The starting design is an 89-residue helical minibinder that lays two helices across a sheet of its target, the iron-sulfur cluster assembly protein CyaY.

Target sequence: MSLSEARFHDLVDATQQALEDLFDESGLDLDMENSAGVLTVKFEGGAQLIFSRQEPLRQLWLADRSGGFHFDYDEDSGKWVCEKSEELLGEMLERIVWERAGEKLDFDEI

Starting design: MSLEEIRRARKRIEENGEGAVALSFAVEDALEAYMRTGDEELREELLRAIKLLRRVPRYYRRMIVAFIAVMEAESGGEIAEIAEEEARQ

Modelled complex:
């Protein structure tokens, strides 16, 4: 069963807030902006991540220089799952942040 | 493919002002293909799609510009600079 529009936006908003909190607490030298539901995270050195949403498809969207990744919310696990790779959002972010910033952050709660 | 998808998305915007979601996917696919191949026809279609950014809702405009900036972060950002300028107009 697909998510309602309201629940989808609540889940994405909660996920973006959790990411902002995690990055704020990380100690990394980075800049963040959340404008109109698009969260931008810029690391020292110029690498950027973008978190947004594709509401008609009920997907959370992550852009990294390696590509755009689309995640479906799995209600059974409470996790976002990449549509192409089946990787969890948190698993992907752990790898990406390690590659872009050299720090291993814990994204298990994401 | 990517060329057909971006042409179709542009046409929807030009004809009835709809299809911002389709444009965002088409730009994603075309830019990823252009970064792999250097296909000048894809580049030309990307620039044409960018001219339409003023016609899409601000949310999608910002999303598309941000994606281009992310993908070009290590390559000089020529398309991103053009997209940023068009989005401001």
């Amino acid at each position: 069963m697909s998510l309602s529009e309201a629940r989808f936006h609540d889940l994405v908003d909660a996920t973006q807030q959790a990411l902002e909190d995690l990055f704020d607490e990380s100690g990394l030298d980075l800049d963040m902006e959340n404008s109109a539901g698009v969260l931008t995270v810029k690391f020292e050195g110029g690498a950027q991540l973008i978190f947004s949403r594709q509401e008609p498809l009920r997907q959370l969207w992550l852009a990294d220089r390696s590509g755009g990744f689309h995640f479906d919310y799995d209600e059974d696990s409470g996790k976002w799952v990449c549509e192409k790779s089946e990787e969890l959002l948190g698993e992907m972010l752990e790898r990406i942040v390690w590659e872009r910033a050299g720090e291993k952050l814990d994204f298990d709660e994401i | 493919m990517s060329l057909e998808e971006i042409r179709r998305a542009r046409k929807r915007i030009e004809e009835n002002g709809e299809g911002a979601v389709a444009l965002s996917f088409a730009v994603e696919d075309a830019l990823e293909a252009y970064m792999r191949t250097g296909d000048e026809e894809l580049r030309e279609e990307l620039l044409r799609a960018i001219k339409l950014l003023r016609r899409v809702p601000r949310y999608y405009r910002r999303m598309i510009v941000a994606f281009i900036a992310v993908m070009e972060a290590e390559s000089g950002g020529e398309i991103a600079e053009i997209a940023e300028e068009e989005a401001r107009q």

All structures and outcomes here are computed predictions, not laboratory measurements.

On the binder's helix 2, V21 and F25 rest against a target patch including P56 and L57, while S24, E28 and E32 hydrogen-bond to target Q54, H70 and the G68 backbone, respectively. On helix 4, Y59, M63, A66, F67 and V70 cover target V38, I50, W61 and A63. Binder M71 and E74 reach target R65, E74 through a salt bridge. Each mutant carries replacements in the binder and is compared with the running best, initially this design.

Q: What happens with Y59R, R62I and M71V together on helix 4?

A: They are predicted to be tolerated, leaving the running best unchanged. Position 59 gives up target V38 and its hydrogen bond to the target's R53 backbone, but binder I62 now covers V38, perhaps compensating. The shorter V71 only grazes target R65 and G67.

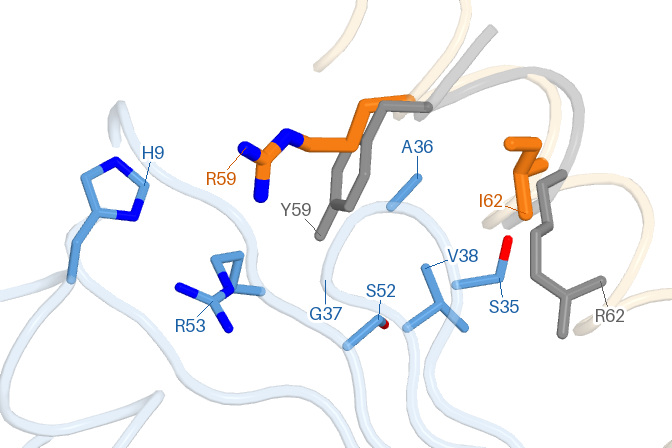
Y59R and R62I near target A36, V38 and R53, with old side chains gray, new ones orange and target residues blue. These views use one predicted model apiece and draw its polar contacts as dashes; the text counts only contacts that most of the models share.

Q: How does V70N fare?

A: The modelled interaction gets much weaker. Valine nestles among target Q48, I50, A63 and D64; with asparagine, the binder cannot be placed reliably. Their sizes are similar, so the likely cost is burying a polar amide against nonpolar side chains.

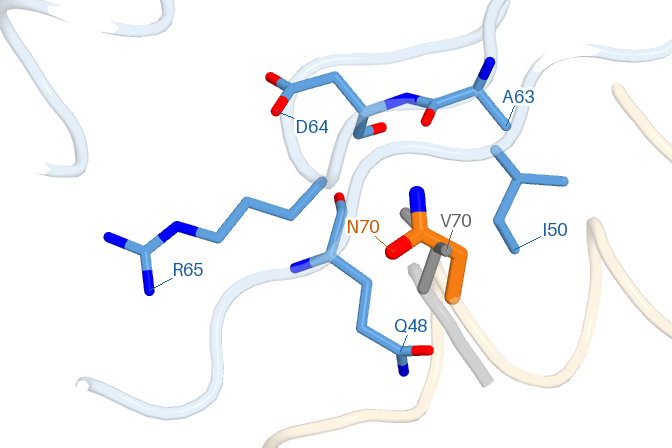
V70N beside target Q48, I50 and A63.

Q: What about V70L, paired with E32D?

A: The pair is predicted to be damaging, and the binding arrangement becomes uncertain. Leucine may crowd valine's site, or the shorter aspartate may miss the target's G68 backbone. The two effects cannot be separated.

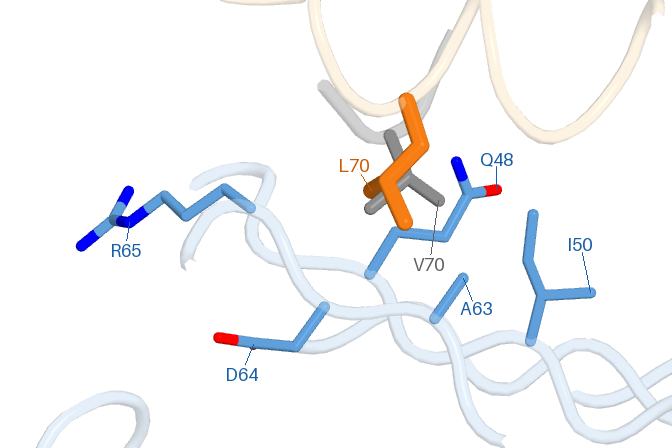
V70L among target Q48, I50, A63 and D64.

Q: Suppose we combine E28H, M63K and A66V?

A: This is predicted to be severely damaging, and no dependable complex emerges. Originally, E28 bonds to target H70, M63 lies against target S52 and W61, and A66 touches target I50. Altered charge or added bulk could upset any of these.

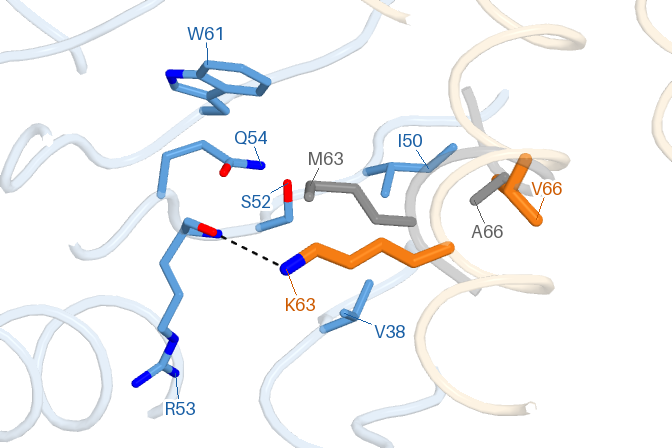
M63K and A66V facing target I50, S52 and W61.

Q: What does A73H do, in the loop after helix 4?

A: The modelled interaction gets stronger, making this mutant the running best. Alanine hardly reaches target G46, whereas histidine rests against it and hydrogen-bonds to its backbone, plausibly adding an anchor at the rim. Elsewhere, binder Y60 gains a hydrogen bond to target Q54, and target W61 exchanges binder M63 and F67 for F25.

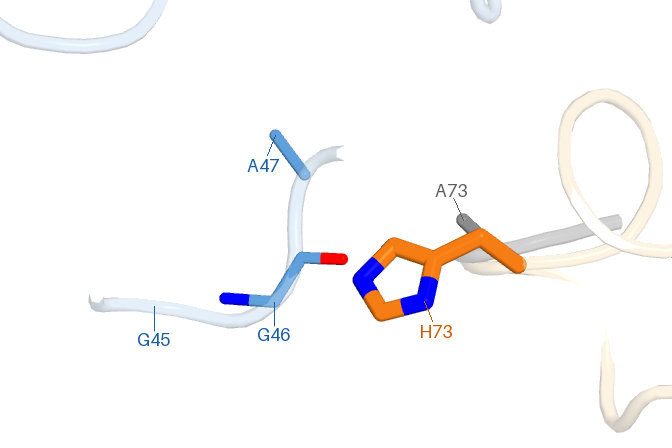
A73H next to target G45, G46 and A47.

Q: With H73 in place, what follows from D29K, V70A and E74G?

A: The trio is predicted to be highly advantageous, and all three enter the running best. Binder A70 retains target Q48, I50 and A63, while G74 surrenders the salt bridge to target R65. Position 29 has no lasting contact before or after. Binder S24 and M63 now meet target W61, and F67 reaches target I50. A smaller residue at 70 may let the helix settle closer, although no single replacement can claim the gain.

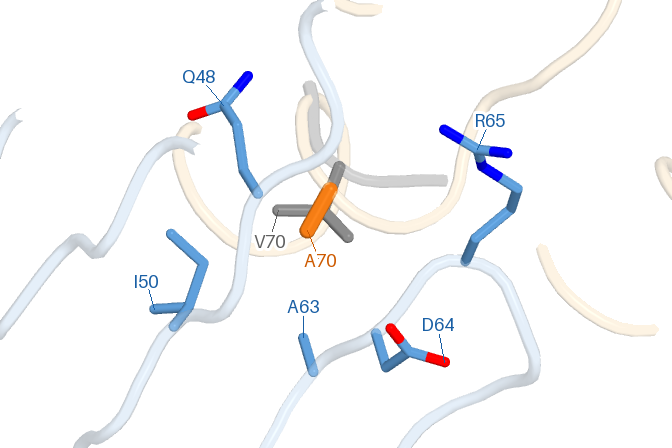
V70A opposite target Q48, I50 and A63.

Q: Where do K29I, Y59A and M71Y take us?

A: To a far weaker modelled interaction, with no trustworthy placement. Alanine lacks the ring and hydroxyl with which Y59 can engage target V38 and R53, and tyrosine at 71 may be too bulky beside target G67. An effect of K29I, away from the interface, cannot be excluded.

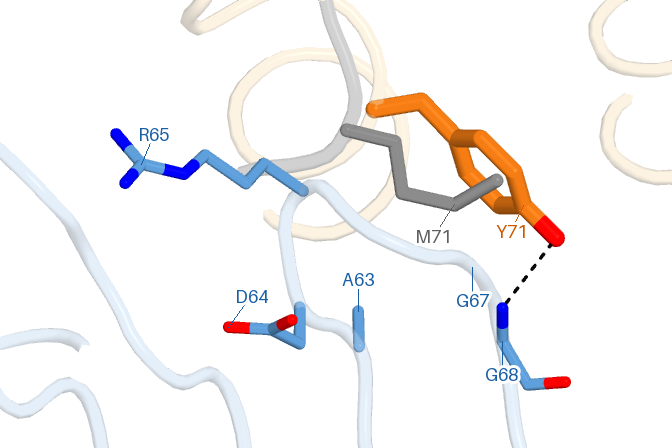
M71Y by target R65, G67 and G68.

Q: What comes of F25K, Y59E and A66S?

A: Together they are predicted to be very damaging. Binder F25 spans target L57, W61 and H70, but lysine keeps only W61. Binder E59 loses target V38 and R53, while S66 still touches target I50. Removing two aromatic surfaces is a plausible cause.

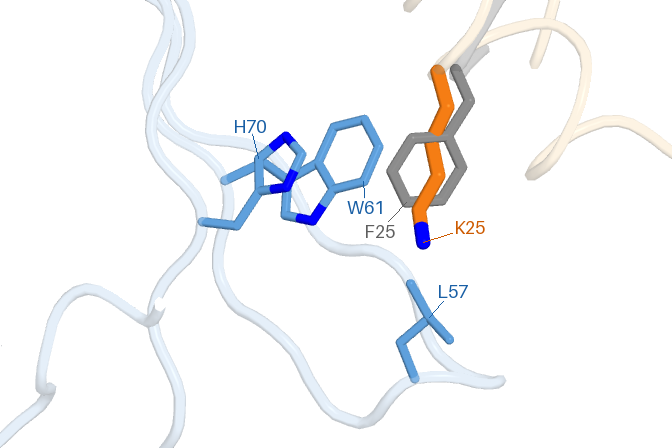
F25K with target L57, W61 and H70.

Q: And E28D, Y59F and F67A?

A: The modelled interaction weakens sharply, leaving the complex ill-defined. Aspartate shortens the reach toward target H70, phenylalanine lacks a hydroxyl for the target's R53 backbone, and alanine removes a ring lying over target I50, W61, L62 and A63. Each could contribute.

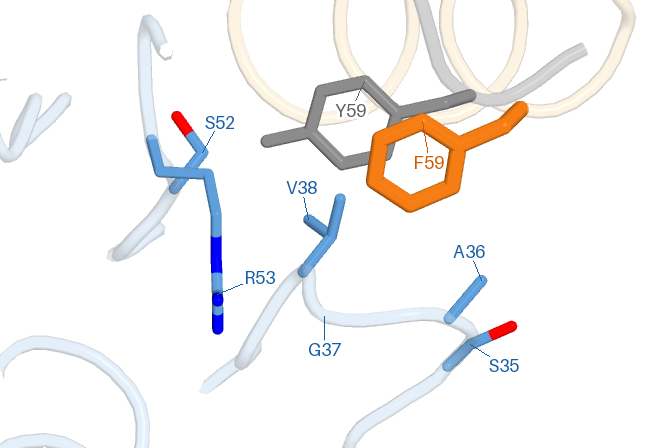
Y59F, overlaid on the earlier design's pose, near target V38 and R53.

Q: What is the effect of S24G alone, on helix 2?

A: It is predicted to be strongly damaging. Serine's contact with target W61 disappears, binder F25 loses target L57 and W61, and binder V21 loses target Q54. Glycine's flexibility may loosen this stretch of helix, which would explain why the neighbours suffer too.

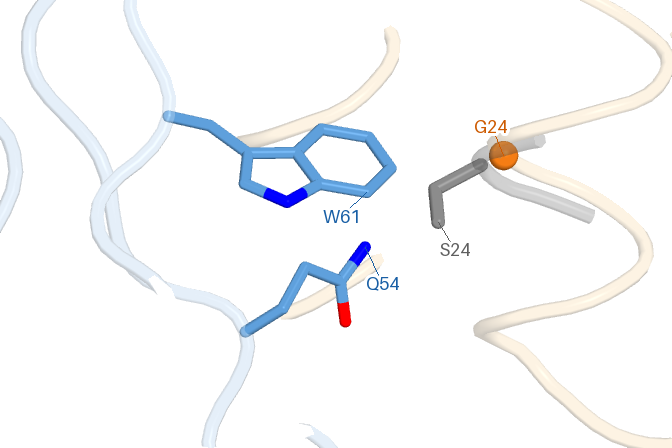
S24G beside target Q54 and W61.

Q: How do V21I, M63N and F67L turn out?

A: The modelled interaction is much weaker, with no credible binding arrangement. Binder V21 had fitted against target Q54, P56 and L57, and both M63 and F67 against target W61. A short, polar asparagine may suit that indole ring poorly, but its share is unknown.

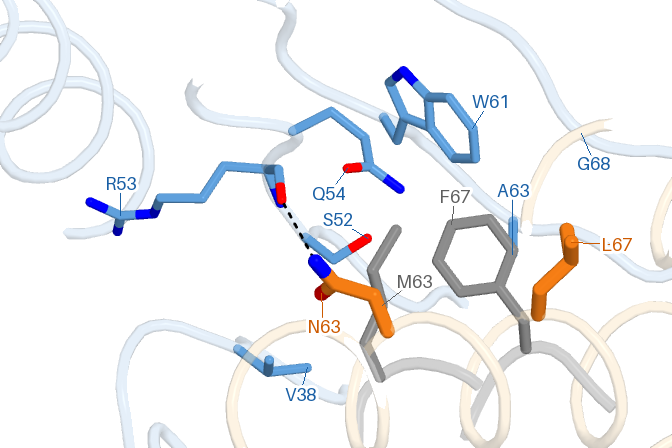
M63N and F67L around target S52, W61 and A63.

Q: What if F67L comes with A49L instead?

A: This pairing is predicted to be advantageous and becomes the running best. Binder L67 keeps only W61 of phenylalanine's target partners, and position 49, on helix 3, stays clear of the target. The contacts do not explain the gain. It does suggest that the previous mutant's trouble involves V21I or M63N.

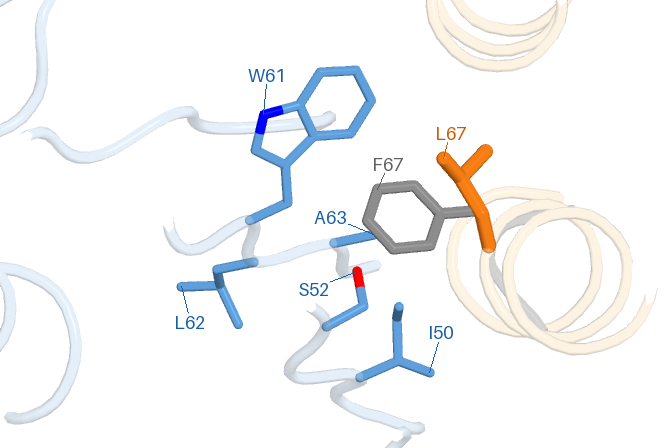
F67L near target I50, W61 and A63.

Q: What does reversing a charge with E28R do?

A: It is predicted to be badly damaging, and the binder finds no reliable seat. Glutamate lies against target G68 and H70, hydrogen-bonding to the latter. Arginine is longer and donates hydrogen bonds, probably a poor substitute for a carboxylate acceptor.

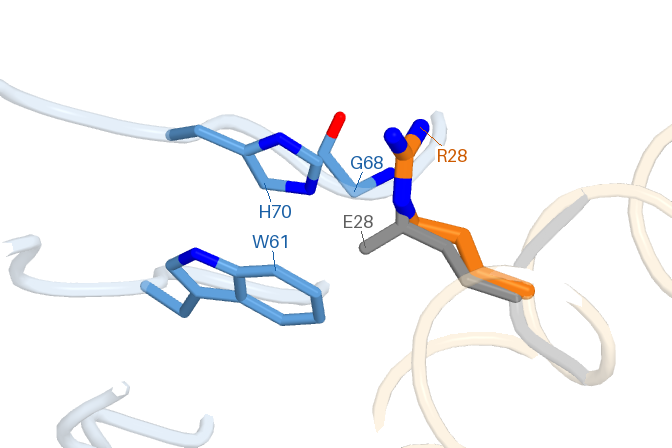
E28R, overlaid on the earlier design's pose, by target W61, G68 and H70.

Q: How does helix 4 respond to A66I?

A: The modelled interaction gets far weaker, and its geometry is unresolved. Alanine already touches target I50, so a bulky, branched side chain probably pushes the helix off the sheet, however hydrophobic it is.

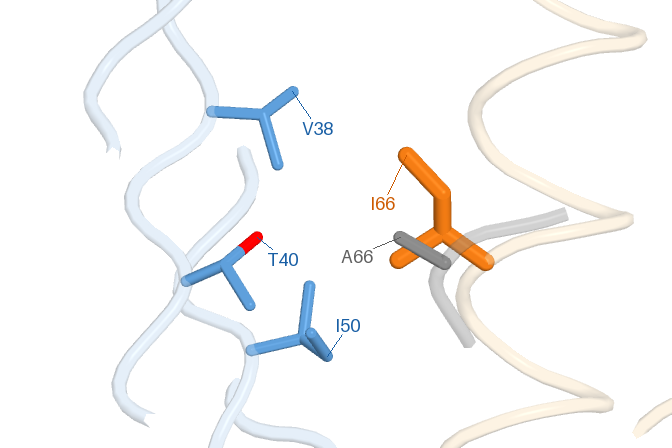
A66I facing target V38, T40 and I50.

Q: What about E28H on its own?

A: This replacement is predicted to be highly damaging, again without a dependable complex. Histidine can form hydrogen bonds, yet it fares poorly, as do arginine and the aspartate-containing mutant. The site at target H70 appears to need both glutamate's charge and its reach.

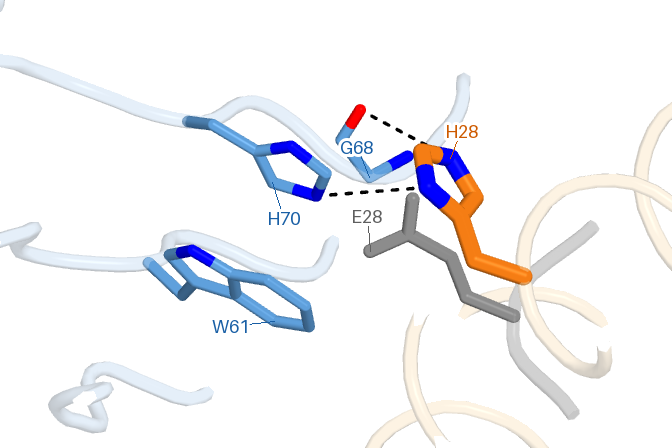
E28H alongside target W61, G68 and H70.

Q: And M63K by itself?

A: The modelled interaction weakens greatly. Lysine leaves methionine's place against target S52 and W61 to touch V38, hydrogen-bond to the R53 backbone and form a salt bridge with E55. Binder Y59 loses its own hold on target V38 and R53. New polar contacts apparently cannot repay the lost packing and the displaced tyrosine.

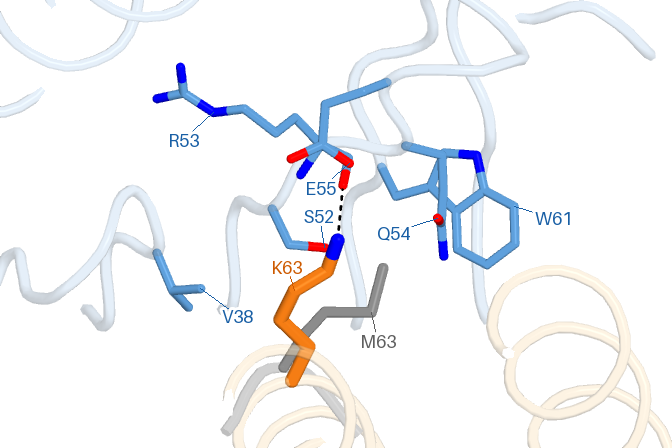
M63K among target V38, R53, E55 and W61.

The overall best carries D29K, A49L, F67L, V70A, A73H and E74G, and its modelled interaction is much stronger than the starting design's, with a confidently predicted interface.

Final design: MSLEEIRRARKRIEENGEGAVALSFAVEKALEAYMRTGDEELREELLRLIKLLRRVPRYYRRMIVALIAAMEHGSGGEIAEIAEEEARQ

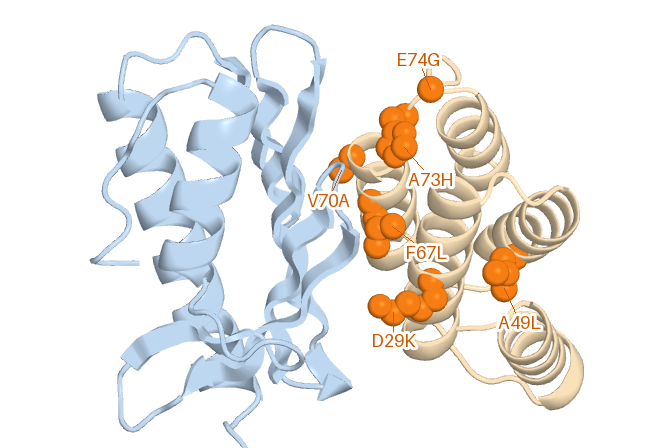
The final complex, with the target pale blue, the binder pale orange and side chains that differ from the start as orange spheres.

What does CyaY want from a binder? The predictions favor uncharged packing around target W61, supplied by binder S24, F25, M63 and L67. They favor glutamate at 28 for target H70, and small nonpolar residues at 66 and 70, where helix 4 passes over target I50. Histidine at 73 adds a hydrogen bond to the target's G46 backbone. Tyrosine at 59 serves target V38 and R53, although its loss is tolerated in a mutant where I62 covers V38. The salt bridge to target R65 appears dispensable.

The predictions disfavor glycine at 24, arginine or histidine at 28, lysine at 63, bulk at 66 and a polar amide at 70. K29, L49, L67, A70 and G74 are supported only in combination, so they are best carried with the replacements that accompany them.